The starting design is a nanobody (VHH) for which the prediction finds no settled position on its target, a HEAT repeat domain-containing protein.

Target, possibly one domain of the protein: MVNIGEDRELLKELREITKNKEIWNVVINEVAAKLNENHSDDVKAKVLWLLGEMGLNHPLEVEKYVADIASYLHDDCSKLRERSVNALGRIGRADKHLIVPYLDKIMEMRKNNVEFVFIA

Starting nanobody: QVQLQESGGGLVQAGGSLRLSCAASGSTYRFLAMGWYRQAPGKEREFVAGIRISGSTNYADSVKGRFTISRDNDTVYLQMNSLKPEDTAVYYCAAGYRSFDWTASSMAYWGQGTQVTVSS

The two are predicted to dock like this:
């Protein structure tokens, strides 16, 4: 069962982390851990977005979490699927080798996603 | 190197007040969490109060309503009012980047402690 009060506080903390880019490289592990905890889709969506931004700037530190991020490519929630694709895209811009195992699924989703009306 | 230095401890009569301060040096990053723990002779170290980068606070039940934690950048304060003999302990400042668990093992940095003695 999701703890609504805990998730509200976590969203506030994630917003503060977002504003303080200087700490990103030391908090990536704590942020990524939230994907494997029982949290609402709103929390997971924010975490996925933030990990994408962190990975664009710190790809080596995010590398070990790429599989966790990619597990959301198949999530039942469309918002989480889109956040996963976007995060992997940003990580791939920093280091394309990190997302190679997931490229077929990413390209399929980009073709079928209205935000990515991009035909490869 | 990160160093935490407590100050403000001392001897006070029951019902009195003390204000503890903890200054961090050697860190270029804001901590996600800063807090106070205490250890009385023969007892285990226990959580007293904590504050997160978001401003959210937590207190042990034994101190709620009497103690107030506050933070100014990487200096943390503990205002202790209505002190009781059972508050007698060494008070430790702690800080870290794992802000969602106040167990002592989650805190990366510790001060050397300041003695608080409350006489009856």
């Amino acid at each position: 069962m999701v703890n609504i009060g805990e998730d509200r506080e976590l969203l506030k903390e994630l917003r503060e982390i977002t504003k303080n880019k200087e700490i990103w490289n030391v908090v990536i592990n704590e942020v990524a851990a939230k994907l494997n905890e029982n949290h609402s889709d709103d929390v997971k969506a924010k975490v996925l977005w933030l990990l994408g931004e962190m990975g664009l700037n710190h790809p080596l530190e995010v590398e070990k979490y790429v599989a966790d991020i990619a597990s959301y490519l198949h999530d039942d929630c469309s918002k989480l699927r889109e956040r996963s694709v976007n995060a992997l895209g940003r990580i791939g811009r920093a280091d394309k080798h990190l997302i190679v195992p997931y490229l077929d699924k990413i390209m399929e989703m980009r073709k079928n996603n209205v935000e990515f009306v991009f035909i490869a | 190197q990160v160093q935490l230095q407590e100050s403000g401890g001392g001897l006070v009569q029951a019902g009195g007040s003390l204000r503890l301060s903890c200054a961090a040096s050697g860190s270029t990053y804001r901590f996600l969490a800063m807090g106070w723990y205490r250890q009385a002779p023969g007892k285990e170290r226990e959580f007293v109060a904590g504050i997160r980068i978001s401003g959210s606070t937590n207190y042990a039940d034994s101190v709620k309503g009497r103690f107030t934690i506050s933070r100014d950048n990487d200096t943390v304060y503990l205002q202790m009012n209505s002190l009781k003999p059972e508050d007698t302990a060494v008070y430790y400042c702690a800080a870290g980047y794992r802000s969602f668990d106040w167990t002592a093992s989650s805190m990366a940095y510790w001060g050397q402690g300041t003695q608080v003695t409350v006489s009856s």

All structures and changes in binding described here are computed, with nothing measured at the bench. Residues are numbered sequentially along each chain, not by an antibody scheme, and every replacement is in the nanobody.

Scoring of p.Arg98Lys places its predicted binding above that of the starting design. The new CDR3 lysine only grazes target Glu30. Both side chains are positive, and without a reliable earlier pose the contacts cannot explain the gain. This mutant becomes the current lead.

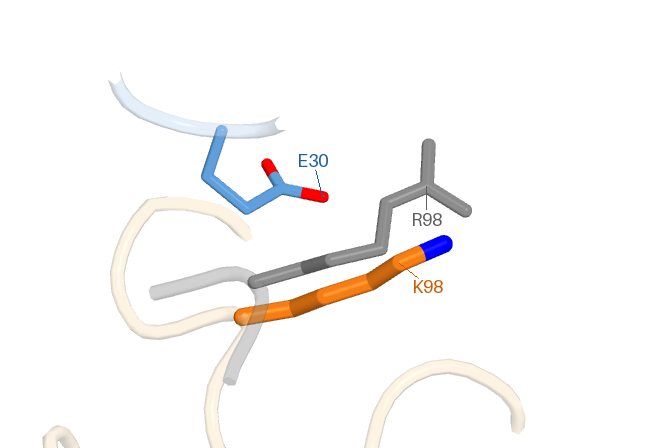
Close-up of p.Arg98Lys with target Glu30, showing the old side chain in gray, the new one in orange and the target in blue. These views use one predicted model apiece and draw its polar contacts as dashes; some don't hold up in repeat predictions, and the text doesn't count them.

The replacement p.Ser99Phe is likely to benefit binding greatly. In CDR3, serine hydrogen-bonds to target Glu13, whereas phenylalanine rests against target Leu10, Glu13, Ile17, Glu30, Val31 and Lys34. The ring probably fills a hydrophobic groove between the helices. Binder Arg52 also gains contact with target Glu13, and binder Lys98 forms a salt bridge with target Glu30. The current lead now carries both replacements.

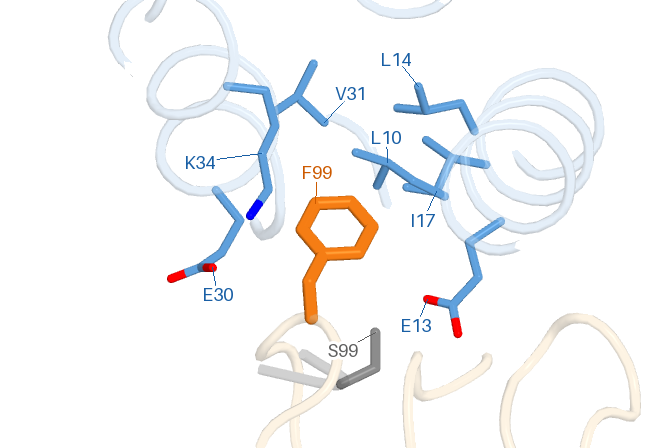
The p.Ser99Phe site among target Leu10, Glu13, Leu14, Ile17, Glu30, Val31 and Lys34.

Engineered into the current lead, p.Leu32Ala is predicted to loosen binding sharply. The CDR1 leucine lies against target Ile17 and Val27, a nonpolar patch that alanine seems too short to reach. New hydrogen bonds appear elsewhere, but the salt bridge to target Glu30 and some packing on target Glu13 disappear. Leucine stays.

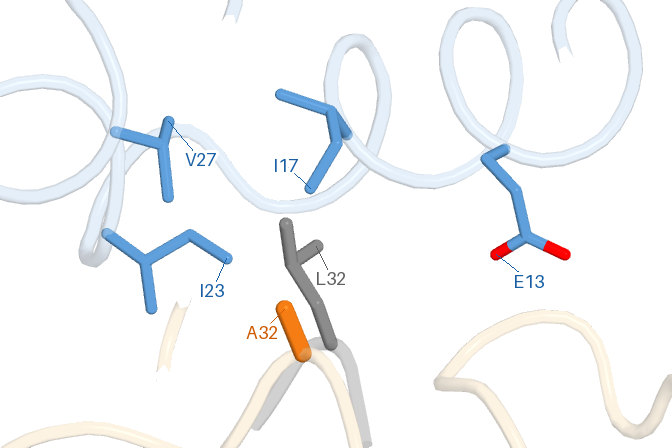
The p.Leu32Ala site with target Glu13, Ile17, Ile23 and Val27.

According to the prediction, p.Tyr29Lys/p.Arg30Val makes the binder better at holding the target. In CDR1, position 29 gives up its packing against target Glu22 and Ile23, while binder Val30 settles onto target Asn20, Glu22 and Ile23, which arginine only brushes. Binder Thr28 gains a hydrogen bond to target Glu22. Compact valine may fit this surface more closely, but neither replacement can be credited alone. Both join the current lead.

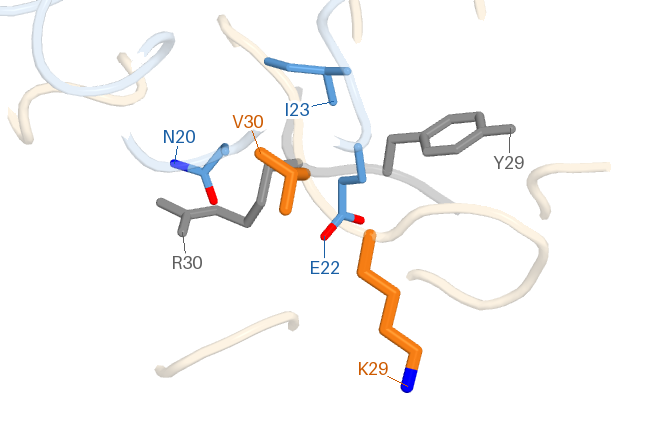
Close-up of p.Tyr29Lys/p.Arg30Val with target Asn20, Glu22 and Ile23.

Scoring puts p.Ile53Arg below the current lead in predicted binding. The CDR2 isoleucine contacts target Glu13 and Glu16, but arginine keeps only Glu16, and binder Leu32 shifts from target Val27 to Ile23. Although a positive charge looks attractive beside glutamates, nonpolar fit may matter more here, and isoleucine is retained.

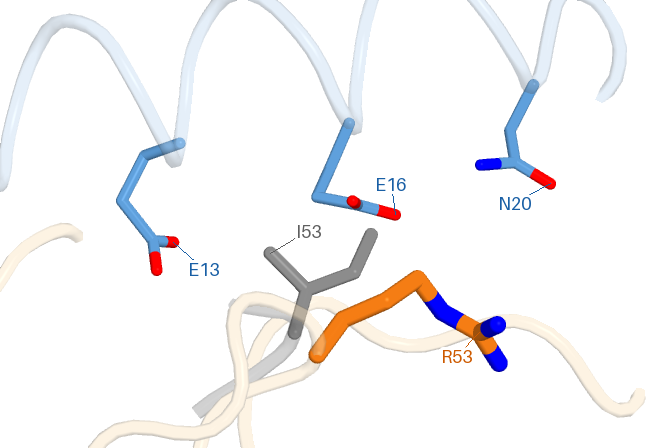
The p.Ile53Arg site with target Glu13, Glu16 and Asn20.

Relative to the current lead, p.Tyr97Asn is likely neutral for binding. The CDR3 tyrosine covers target Ile23, Val26 and Val27, while asparagine reaches only Val27. Either the ring contributes little, or a new backbone hydrogen bond between binder Lys29 and target Glu22 may compensate. The mutant is not carried forward.

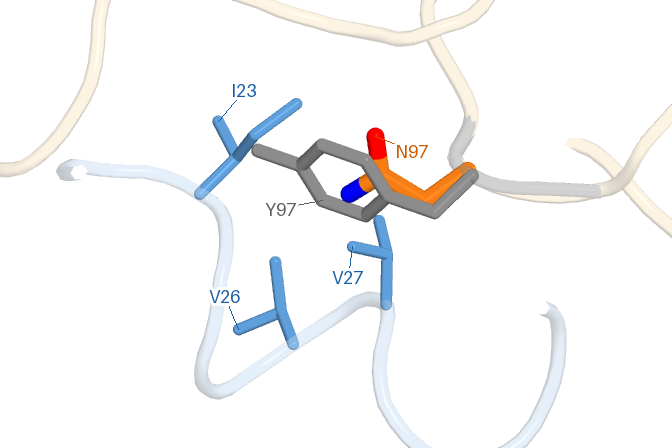
Close-up of p.Tyr97Asn with target Ile23, Val26 and Val27.

Built into the current lead, p.Ser56Pro is expected to preserve binding. Proline lacks the hydroxyl of this CDR2 serine, and the hydrogen bond to target Glu9 fades to a marginal contact. Binder Ser54 meanwhile engages target Lys12 and Glu13, perhaps offsetting the loss. The lead keeps serine.

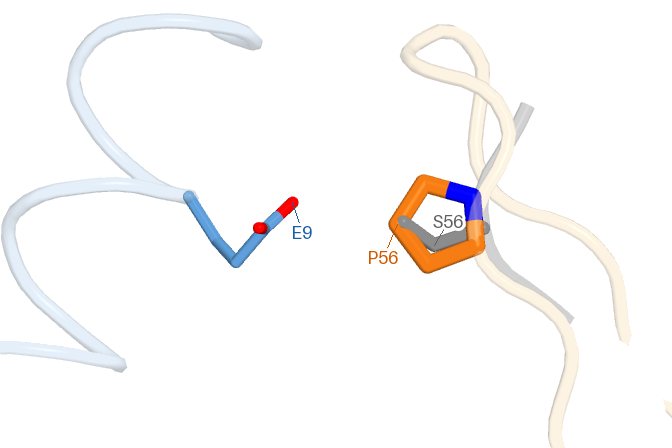
The p.Ser56Pro site beside target Glu9.

The prediction has p.Lys29Leu/p.Phe99Leu holding the target less well than the current lead. Binder Leu29 adds packing against target Glu22 and Ile23. Binder Leu99 gains a backbone hydrogen bond to target Glu30 but loses the ring's contacts with target Ile17 and Val31. A less completely filled groove is a plausible cause, though the two effects are not separated. Neither replacement is kept.

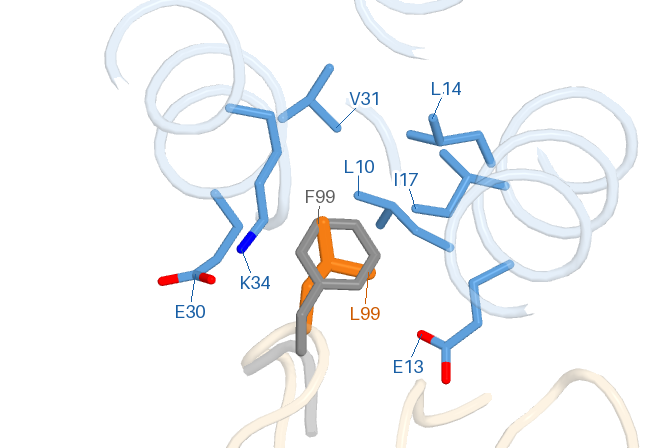
Close-up of p.Phe99Leu with target Leu10, Glu13, Leu14, Ile17, Glu30, Val31 and Lys34.

Scoring of p.Lys29Glu leaves predicted binding level with the current lead. Both side chains merely skim target Glu22, which may be why reversing the charge matters so little. Lysine remains.

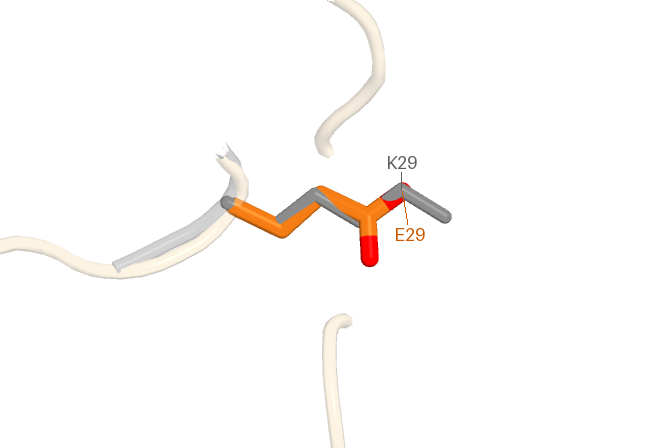
The p.Lys29Glu site, with no target residue near enough to draw.

The replacement p.Ile53Thr is likely detrimental to binding. Threonine still touches target Glu13 and Glu16, so its own contacts do not explain the drop. Despite added packing elsewhere, binder Leu32 loses target Val27, as it does with arginine at position 53. This suggests that isoleucine helps seat the neighboring loop, and the lead keeps it.

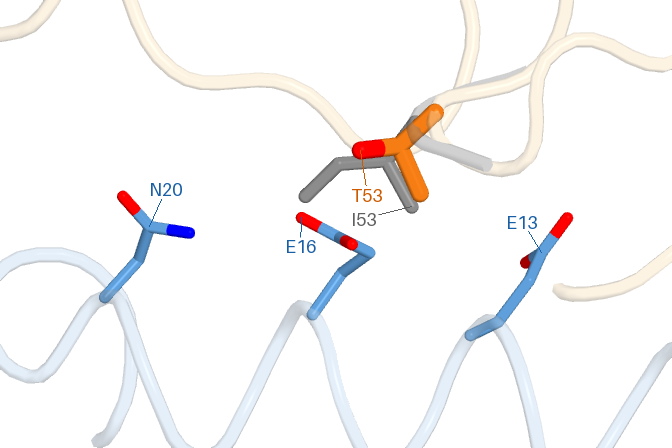
Close-up of p.Ile53Thr with target Glu13, Glu16 and Asn20.

Introduced into the current lead, p.Leu32Tyr greatly weakens predicted binding. Tyrosine keeps the contact with target Ile17 but trades Val27 for Glu13. Binder Ile53 and Phe99 lose their packing on that glutamate, and binder Thr28 loses its hydrogen bond. The larger, polar-tipped ring appears to disturb the surrounding fit, and it is set aside.

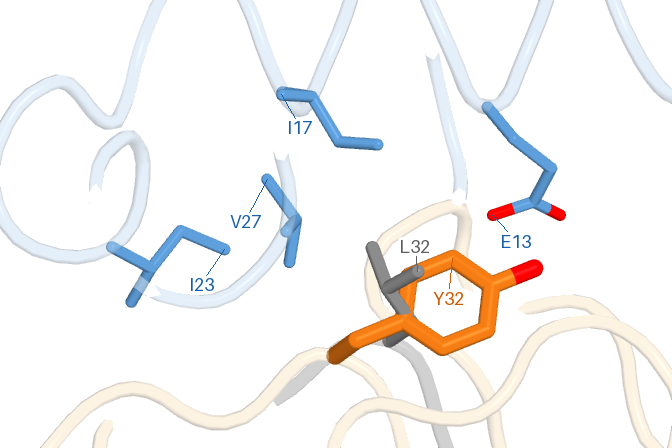
Close-up of p.Leu32Tyr with target Glu13, Ile17, Ile23 and Val27.

According to the prediction, p.Arg52Tyr/p.Ser54Asp makes the binder far worse at holding the target. In CDR2, arginine forms a salt bridge with target Glu13, whereas tyrosine finds no lasting contact. Binder Asp54 only brushes target Glu16, and the hydrogen bond from binder Ser56 to target Glu9 disappears. Removing a positive charge and adding a negative one probably suits this acidic helix poorly, though this mutant cannot apportion the loss. Both are dropped.

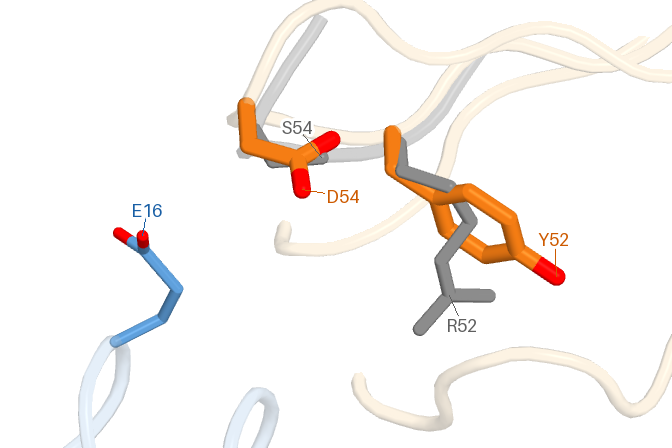
The p.Arg52Tyr/p.Ser54Asp sites with target Glu16, the old binder laid onto the new pose.

Scoring places p.Thr28Met on a par with the current lead in predicted binding. The CDR1 threonine's hydrogen bond to target Glu22 gives way to methionine packing against target Ile23 and Val26, apparently an even exchange. Threonine stays.

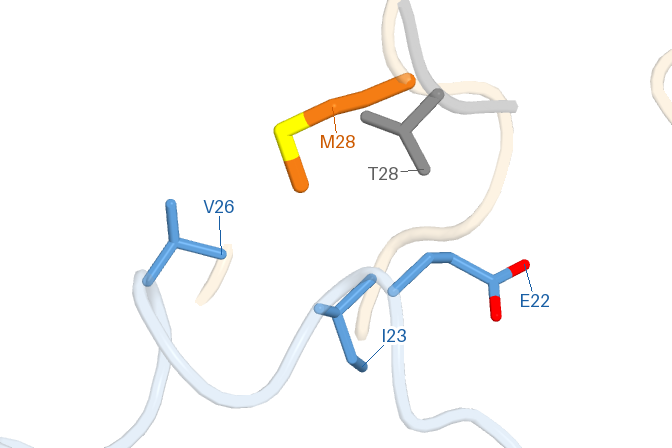
Close-up of p.Thr28Met with target Glu22, Ile23 and Val26.

Relative to the current lead, p.Leu32Asn is likely very detrimental to binding. The mutant has no reliable placement on the target, so its contacts cannot be read. Asparagine is close to leucine in size, which suggests that target Ile17 and Val27 need a nonpolar partner as well as one that fits. Leucine is retained.

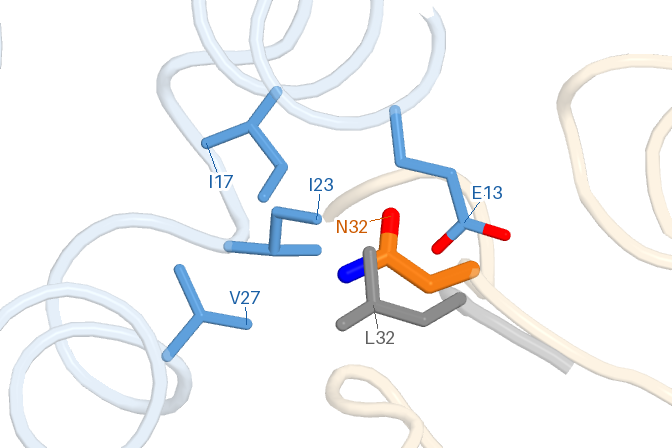
The p.Leu32Asn mutant laid onto the earlier design's pose, with target Glu13, Ile17, Ile23 and Val27.

Engineered into the current lead, p.Lys29Asn is predicted to preserve binding. Lysine's glancing contact with target Glu22 vanishes, consistent with this side chain contributing little. The lead is unchanged.

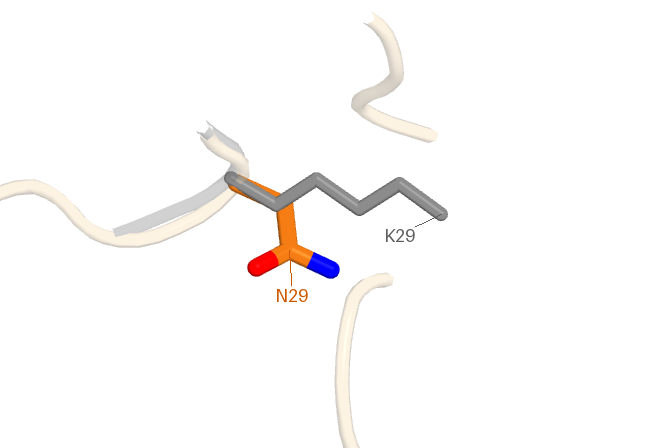
The p.Lys29Asn site, with no target residue close enough to show.

By the prediction, p.Arg52Tyr alone leaves the binder much worse at holding the target. Tyrosine lies against target Glu13 but cannot form the salt bridge, and binder Thr28, Ile53 and Lys98 each lose a contact. New hydrogen bonds from binder Ser54 and Phe99 do not make up the difference. Replacing this arginine is thus enough for a large predicted loss without p.Ser54Asp, probably because the charge pair is gone. The mutant is not kept.

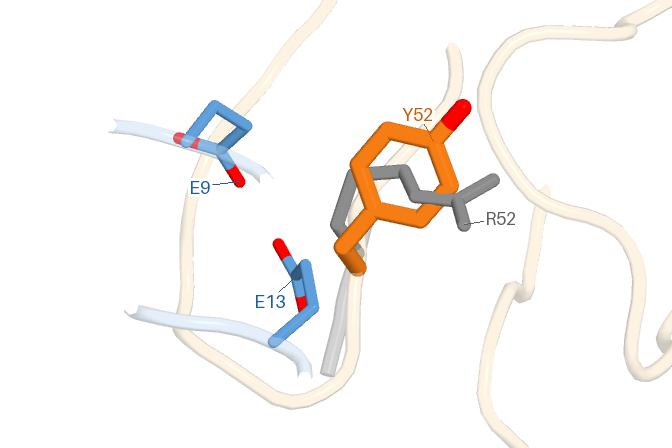
Close-up of p.Arg52Tyr with target Glu9 and Glu13.

The best design overall is p.Tyr29Lys/p.Arg30Val/p.Arg98Lys/p.Ser99Phe, which has a confidently modelled interface and is predicted to bind far better than the starting nanobody.

Final nanobody: QVQLQESGGGLVQAGGSLRLSCAASGSTKVFLAMGWYRQAPGKEREFVAGIRISGSTNYADSVKGRFTISRDNDTVYLQMNSLKPEDTAVYYCAAGYKFFDWTASSMAYWGQGTQVTVSS

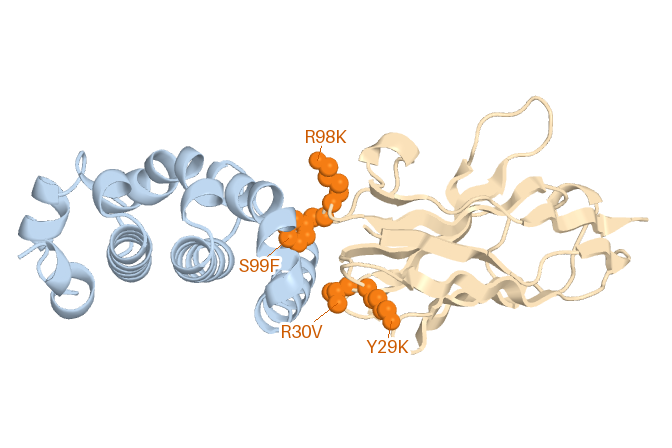
The final complex, with the target in pale blue, the binder in pale orange and the side chains that differ from the start as orange spheres.

Against this target, the predictions favor a nonpolar center flanked by positive charges. Binder Phe99 supplies an aromatic ring for the groove lined by target Leu10, Ile17 and Val31, and binder Leu32 supplies a medium-sized hydrophobic side chain for target Ile17 and Val27. Binder Arg52 and Lys98 pair with target Glu13 and Glu30, respectively, and binder Ile53 adds branched, nonpolar packing beside target Glu13 and Glu16. Binder Val30 fits near target Asn20, Glu22 and Ile23, although its benefit is seen only together with p.Tyr29Lys.

Binder positions 28, 29, 56 and 97 tolerate the single replacements tried. The predictions disfavor a tiny, bulky or polar side chain at position 32, arginine or threonine at 53, and giving up the positive charge at 52 for tyrosine. Exchanging the ring at 99 for leucine also looks best avoided, though that evidence comes from a double mutant.